# Reading an antibody interface with antibiotic biosynthesis monooxygenase

The starting design is an antibody Fv that sits against helices, strands and loops of its target, an antibiotic biosynthesis monooxygenase from Gammaproteobacteria. All structures and binding outcomes here are computed, not measured.

Target: MSVYYLSARIRATDTQRLDETRRKLAELATVTRKEPACHLFSAFEDSQRSGDFILWECWEGKAGLEAHHAYRHTREYLAQELTEVVEITELTALLRKEL

Starting design: VH: EVQLVESGGGLVQPGGSLRLSCAASGFTMSDYRMNWVRQAPGKGLEWVGEIRGKARKGTTHYAESVKGRFTISRDDSKNSLYLQMNSLKTEDTAVYYCARYKLFWVSAEDPDANKMPWGQGTTVTVSS VL: DIVMTQTPLSLSVTPGQPASISCKSSQSVNPYVDLSFLNWVLQKPGQSPQRLIYEASKRDSGVPDRFSGSGSGTDFTLKISRVEAEDVGVYYCMQSLKGFTFGQGTKLEIK

Modelled complex:
Amino acid sequence: MSVYYLSARIRATDTQRLDETRRKLAELATVTRKEPACHLFSAFEDSQRSGDFILWECWEGKAGLEAHHAYRHTREYLAQELTEVVEITELTALLRKEL
Amino acid sequence: EVQLVESGGGLVQPGGSLRLSCAASGFTMSDYRMNWVRQAPGKGLEWVGEIRGKARKGTTHYAESVKGRFTISRDDSKNSLYLQMNSLKTEDTAVYYCARYKLFWVSAEDPDANKMPWGQGTTVTVSS
Amino acid sequence: DIVMTQTPLSLSVTPGQPASISCKSSQSVNPYVDLSFLNWVLQKPGQSPQRLIYEASKRDSGVPDRFSGSGSGTDFTLKISRVEAEDVGVYYCMQSLKGFTFGQGTKLEIK
Repeated sequence: MSVYYLSARIRATDTQRLDETRRKLAELATVTRKEPACHLFSAFEDSQRSGDFILWECWEGKAGLEAHHAYRHTREYLAQELTEVVEITELTALLRKEL
Repeated sequence: EVQLVESGGGLVQPGGSLRLSCAASGFTMSDYRMNWVRQAPGKGLEWVGEIRGKARKGTTHYAESVKGRFTISRDDSKNSLYLQMNSLKTEDTAVYYCARYKLFWVSAEDPDANKMPWGQGTTVTVSS
Repeated sequence: DIVMTQTPLSLSVTPGQPASISCKSSQSVNPYVDLSFLNWVLQKPGQSPQRLIYEASKRDSGVPDRFSGSGSGTDFTLKISRVEAEDVGVYYCMQSLKGFTFGQGTKLEIK
């Protein structure tokens, strides 16, 4: 099955709730990594723009991303509207075999 | 049962003010984005603005055509949405609807959460 | 601002025949490939608007399966497989990613 890579820039919607947003996003990442179709889900905050985050993601095909968006933990996070999407970049791996 | 009922429409002169109300029942308004949408006679639907739920502290956004003149607010204790319209113009003549919206939903907790009810509308006429 | 453009603006259909309405947005309404913030709204004569389709292709409760939505990004289509008399009205596409923006509407009539 082909893998699907993307990065997402997302932005906190309320800077007065930024600490809550950081905690909730970290919690989402922790649970998301346990999904069977998740190969990578890492969350980073942009060190030059507080309140902007980069999610680096890899899924078992686009169907893996669809499954992620259907999980209760994902929909509960999204329903809080703590972040909004700024930009999605679909990626192609440049990896060569390592070792 | 989820319901929205608008009121407060009427006839007003250009430059005047009017306050519309939208009474919600069957759901907790602060969990949703609430919207005002208007329709001028014989025309299509036009978004007026929104007030977001408590996750965004009730942040408001407006269409450019009404920005600075209209203010959306809510009273959670009365489960009610308001539209304060100031400096009214003849082009503000329309039927005004309120509408509930949720960007994402969790159906297992509230099977009605993804429904998008609209009110029946209240008519505002701005005329000399 | 996201601009929504519908075609056609008017559609006259023989009962039992299919109908198709196109909607194009000036910007993508898909933050993710699988999540389209595109809705179809019907306003029947003398009635309030009602949503038929959300997330581009998902029917609201009670909407007949002859209605289907498709598309992603900037190009979307509503299809009615067999038009019935009760389907008359004005159909709007509506993006819901950034506030609401409606298309101009497509008036569906029975001929």

Numbering is sequential along each chain. Binder residues carry VH or VL, and all others belong to the target.

CDR-L1 lays VL Y32 among L6, L65, H69, V85 and I88, while VL D34 hydrogen-bonds to H69. CDR-H3 follows the helical stretch from R72 to A79, and CDR-H2 reaches the region around T13. Salt bridges join VH R33 to E81 and VL E55 to R75.

## VH E109->T

What's the verdict on VH E109->T? Neutral: predicted binding is about the same. This CDR-H3 glutamate lies near the like-charged E76, whereas threonine only grazes R72. Removing the apparent repulsion brings no clear benefit, so the starting design stays.

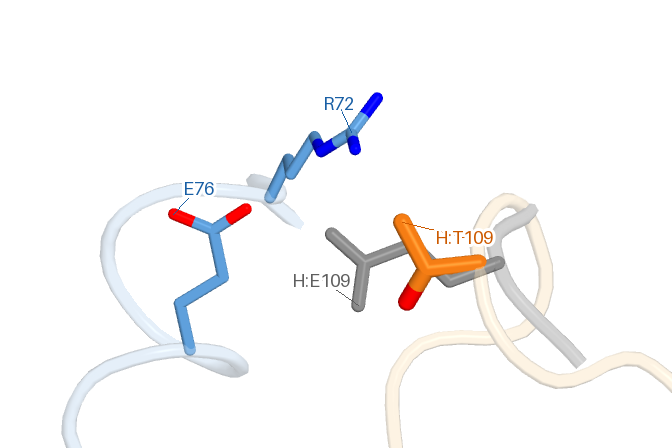
VH E109->T beside R72 and E76, with the old side chain gray, the new one orange and target residues blue. Dashes in these pictures mark polar contacts in a single prediction; the text goes by what most predictions agree on, which may be fewer bonds.

## VL Y32->F

Is the VL Y32->F variant a stronger binder than the starting design? No, it is predicted to be weaker. Tyrosine nestles between the target's strands and the helix bearing L65 and H69. Phenylalanine lacks only the hydroxyl, which suggests that group matters, but the variant cannot be placed reliably enough to show why.

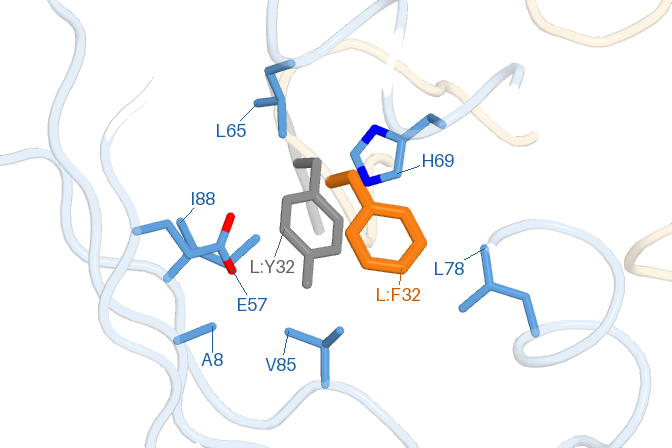
VL Y32->F with A8, E57, L65, H69, L78, V85 and I88.

## VH R56->Y and VL V33->W

Is VH R56->Y with VL V33->W an upgrade for binding? No, it's a predicted downgrade. Beforehand, the CDR-H2 arginine rests on T13, and the CDR-L1 valine on Y4 and K62. The aromatic rings may fit poorly, but the modelled complex is too uncertain to tell, and neither replacement can be blamed alone.

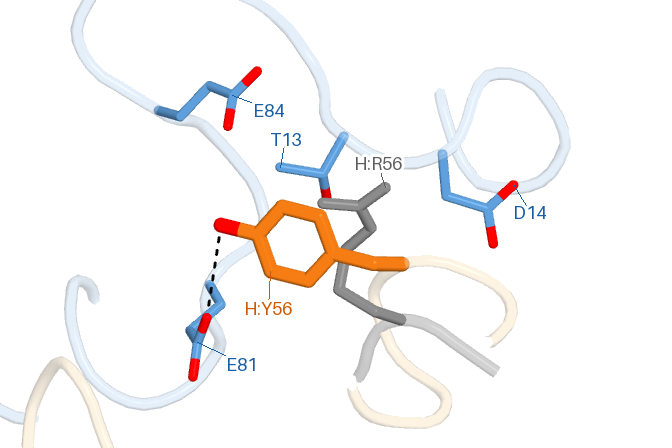
VH R56->Y with T13, D14, E81 and E84.

## VL D34->T

How does VL D34->T fare? Very favourably: predicted binding improves greatly. Threonine keeps the hydrogen bond to H69 and the contacts with L65 and E66, though it no longer lies against H69. Removing a negative charge beside E66 while preserving the bond plausibly explains the gain.

Nearby, VL Y32 trades L6 and H69 for L78, and VL V33 gains L65, while VH V106 loses R72. The replacement is carried forward.

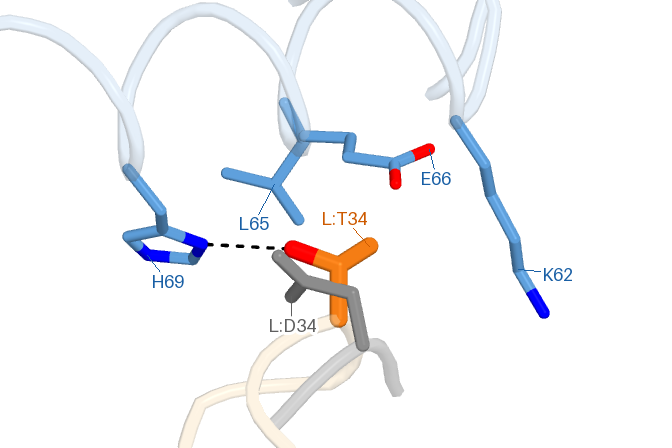
VL D34->T with K62, L65, E66 and H69.

## VH R33->Y

Does the VH R33->Y variant bind more strongly than the best design so far? Yes, it is predicted to. In CDR-H1, arginine's salt bridge with E81 gives way to a tyrosine that both hydrogen-bonds to that glutamate and leans against it. A close fit with a polar bond may suit E81 better than charge pairing from this position. The tyrosine is kept.

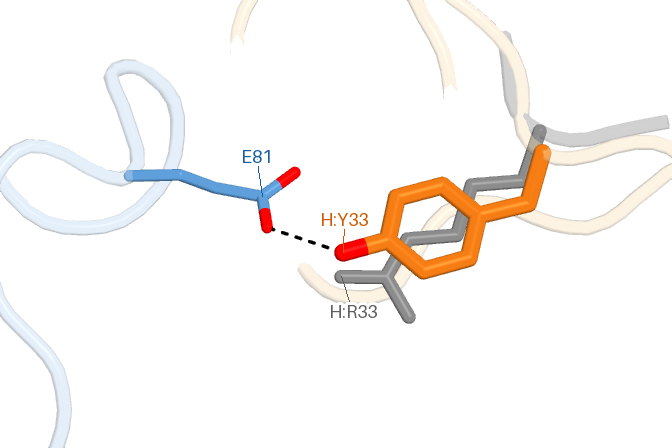
VH R33->Y with E81.

## VH R56->T

Is VH R56->T an upgrade over the best design so far? No, it's a downgrade in computed binding. By now the arginine touches T13 and E81 and forms salt bridges with E81 and E84. Short, neutral threonine merely touches E81, and the VH K57 bridge to D14 also disappears.

CDR-H3 shifts too, gaining hydrogen bonds to R75 and L78 but losing contact with A79 and E76. The missing charge pairs probably outweigh those gains, and arginine stays.

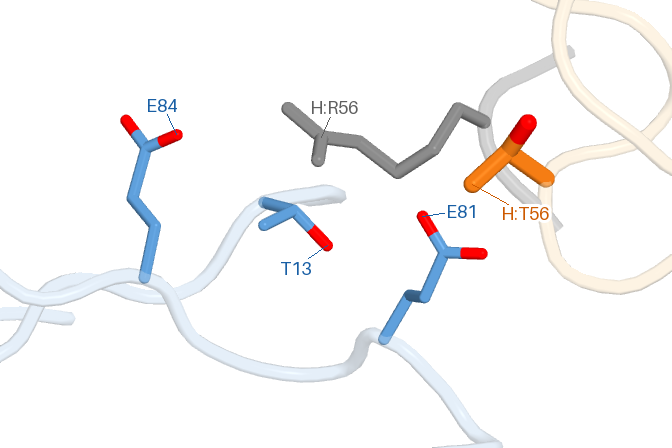
VH R56->T with T13, E81 and E84.

## VL P31->Y and VL L35->I

What's the verdict on VL P31->Y with VL L35->I? Favourable, with a large gain in predicted binding. Proline only brushes V85 and I88, whereas tyrosine lies against V85 and hydrogen-bonds to its backbone. Isoleucine touches H69, as leucine does.

VL Y32 also leaves L78, reaches A8 and E57, and hydrogen-bonds to the latter, while VL V33 loses I88. Firmer anchoring of CDR-L1 on the strands may explain the gain, although the share of each replacement is unknown. Both are carried forward.

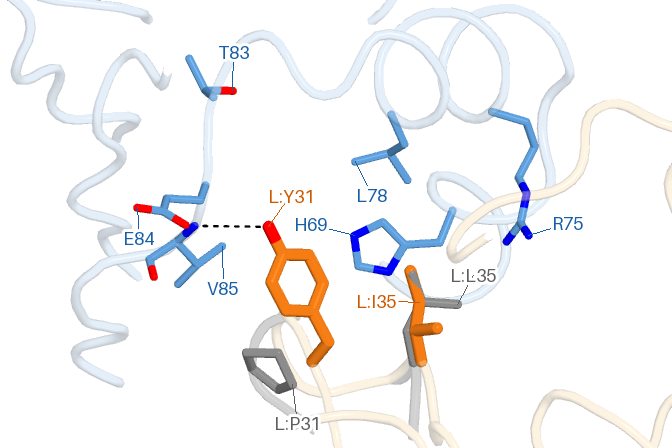
VL P31->Y and VL L35->I with H69, R75, L78, T83, E84 and V85.

## VH V106->A

Is the VH V106->A variant a stronger binder than the best design so far? No, the two are modelled as about equivalent. Valine spans R72, R75 and E76 on the helix, while alanine reaches just E76. The extra contact seems to contribute little, and the replacement is not adopted.

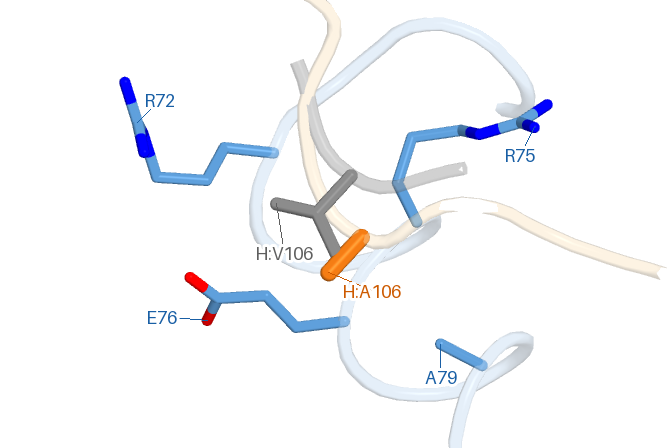
VH V106->A with R72, R75, E76 and A79.

## VL Y32->V and VL V33->M

Do VL Y32->V and VL V33->M together make an upgrade? No, they are a steep downgrade in predicted binding. VL V32 retains H69 and I88 but loses A8, V85 and the hydrogen bond to E57. Methionine keeps L65 and exchanges K62 for I88 and E90, and VL Y31 loses its bond to the V85 backbone. Removing the large ring probably leaves its pocket underfilled, though methionine may share the blame.

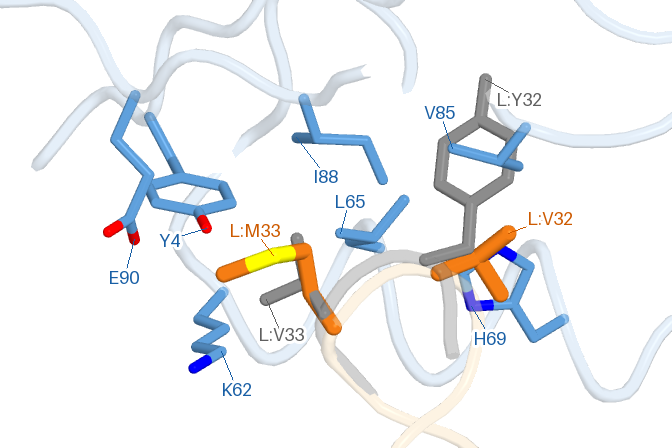
VL Y32->V and VL V33->M with Y4, K62, L65, H69, V85, I88 and E90.

## VH A55->K

How does VH A55->K come out? Neutral, with computed binding essentially unchanged. This CDR-H2 alanine skims T13, Q80 and E81, while lysine rests on Q80 and hydrogen-bonds to the A79 backbone. The cost of ordering a flexible side chain may cancel the new bond. Alanine stays.

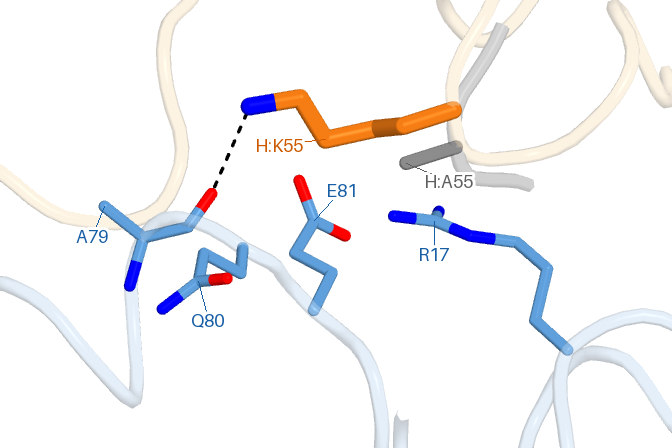
VH A55->K with R17, A79, Q80 and E81.

## VL T34->S

Does the VL T34->S variant bind more strongly than the best design so far? No, it is expected to bind more weakly. Serine preserves the hydrogen bond to H69 but loses touch with L65 and E66. The VL Y31 bond to V85 and the VL V33 contact with K62 also go. Threonine's methyl group apparently helps seat the loop against the helix.

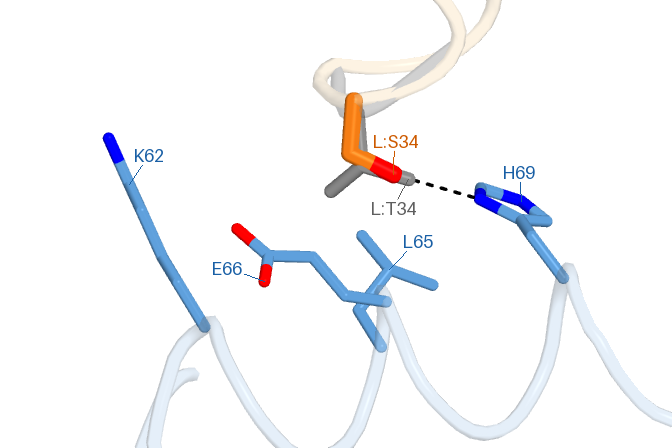
VL T34->S with K62, L65, E66 and H69.

## VL Y32->F in the altered CDR-L1

Is VL Y32->F an upgrade now that its neighbours have changed? No, it's again a predicted downgrade. Phenylalanine keeps the ring's contacts and adds L6 and L55, but cannot hydrogen-bond to E57. Added nonpolar contact seems not to make up for the hydroxyl. The E57 bond may be only part of the reason, since this replacement also loses in the starting design, which lacks that bond.

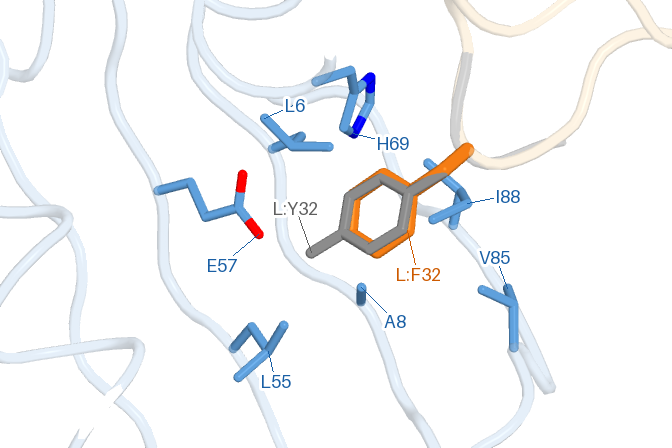
VL Y32->F with L6, A8, L55, E57, H69, V85 and I88.

## VL T34->Q and VL I35->Q

What's the verdict on VL T34->Q with VL I35->Q? Unfavourable, with far weaker predicted binding. VL Q34 abandons L65, E66 and H69 for K62, bonding to its backbone, and VL Q35 loses H69 without finding a lasting partner. The VL Y31 bond to V85 and the VL E55 bridge to R75 are among the other losses. Long polar side chains seem ill suited to this helix face, although their effects cannot be separated.

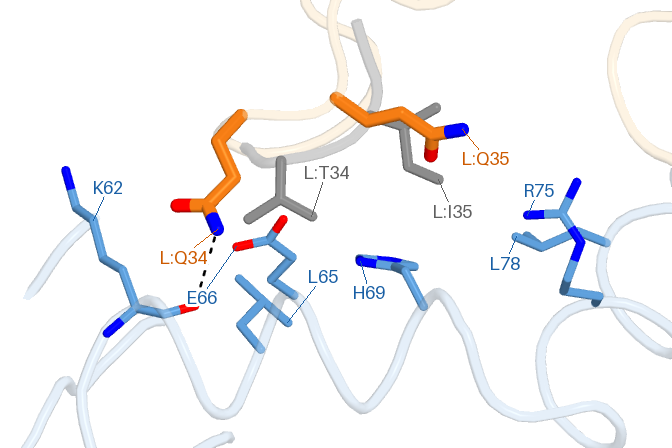
VL T34->Q and VL I35->Q with K62, L65, E66, H69, R75 and L78.

## VL Y32->H and VL K58->E

Is the variant with VL Y32->H and VL K58->E a stronger binder than the best design so far? No, it is modelled as much weaker. Histidine still hydrogen-bonds to E57 and gains L65, but no longer fits closely against A8 or E57. In CDR-L2, glutamate removes a like charge near R75 yet makes no stable contact. The smaller, more polar ring may fill the pocket poorly, but the contacts do not settle which replacement causes so large a drop.

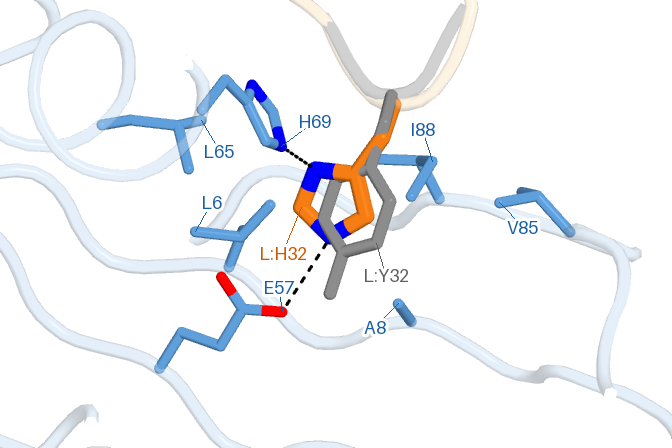
VL Y32->H with L6, A8, E57, L65, H69, V85 and I88.

## VL Y32->L

Is VL Y32->L an upgrade for binding? No, it's a computed downgrade. Leucine holds H69 and V85 and picks up L78, but gives up A8, I88 and E57, hydrogen bond included. Hydrophobic bulk appears to be no substitute for tyrosine's reach and polar tip.

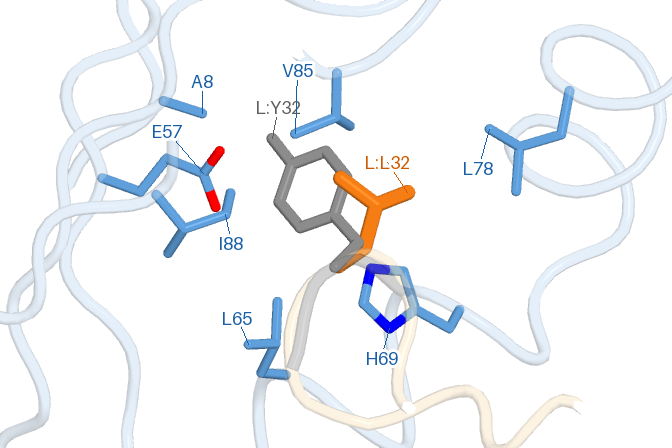
VL Y32->L with A8, E57, L65, H69, L78, V85 and I88.

## VH S107->T and VH E109->S

How do VH S107->T and VH E109->S fare together? They are neutral, leaving predicted binding about level. Neither VH S107 nor its replacement engages the target consistently. VH E109, which by now forms a salt bridge with R72, loses it on becoming serine, while VH K57 gains a hydrogen bond to Q16. The bridge may be worth little, or its loss may be offset. Neither replacement is kept.

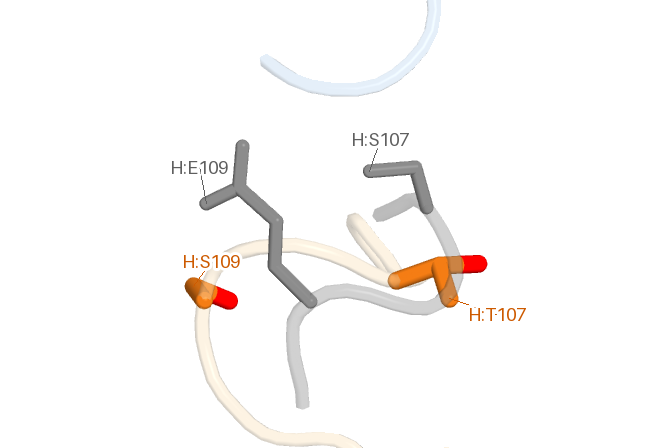
VH S107->T and VH E109->S, with the old binder laid onto the new pose and no target residue near enough to draw.

## The best design overall

The best design carries VH R33->Y, VL P31->Y, VL D34->T and VL L35->I. It is predicted to bind far better than the starting design, and its interface is modelled with confidence.

Final design: VH: EVQLVESGGGLVQPGGSLRLSCAASGFTMSDYYMNWVRQAPGKGLEWVGEIRGKARKGTTHYAESVKGRFTISRDDSKNSLYLQMNSLKTEDTAVYYCARYKLFWVSAEDPDANKMPWGQGTTVTVSS VL: DIVMTQTPLSLSVTPGQPASISCKSSQSVNYYVTISFLNWVLQKPGQSPQRLIYEASKRDSGVPDRFSGSGSGTDFTLKISRVEAEDVGVYYCMQSLKGFTFGQGTKLEIK

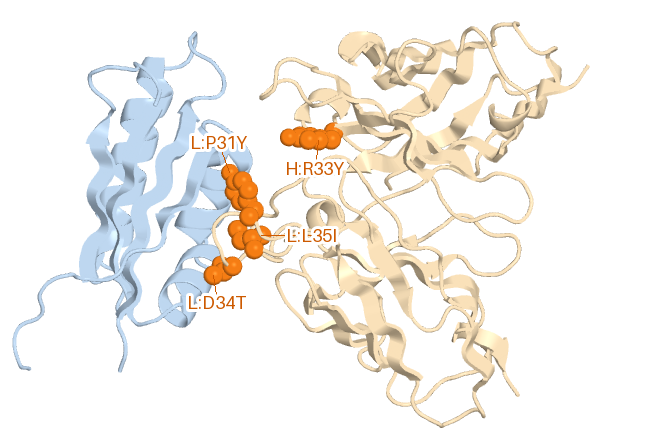
The whole final complex, with the target pale blue, the binder pale orange and side chains that differ from the start as orange spheres.

## What this target wants from a binder

The predictions favour a CDR-L1 fitted closely between the target's strands and the helix bearing H69. Tyrosine is preferred at VL 32, with its ring against H69, V85 and I88 and its hydroxyl reaching E57. VL 34 does best with threonine, which is compact and neutral, bonds to H69 and touches L65 and E66. VL Y31 at the V85 backbone and VL I35 against H69 are favoured as a pair.

At the acidic patch formed by E81 and E84, the predictions favour tyrosine at VH 33 and a long, positive arginine at VH 56. The replacements tried at VH 55, 106, 107 and 109 make little difference, even when contacts come or go.

The predictions argue against replacing VL Y32, putting aspartate or serine at VL 34, or shortening VH R56 to threonine. They also disfavour paired glutamines at VL 34 and 35, and the combination of VH Y56 with VL W33.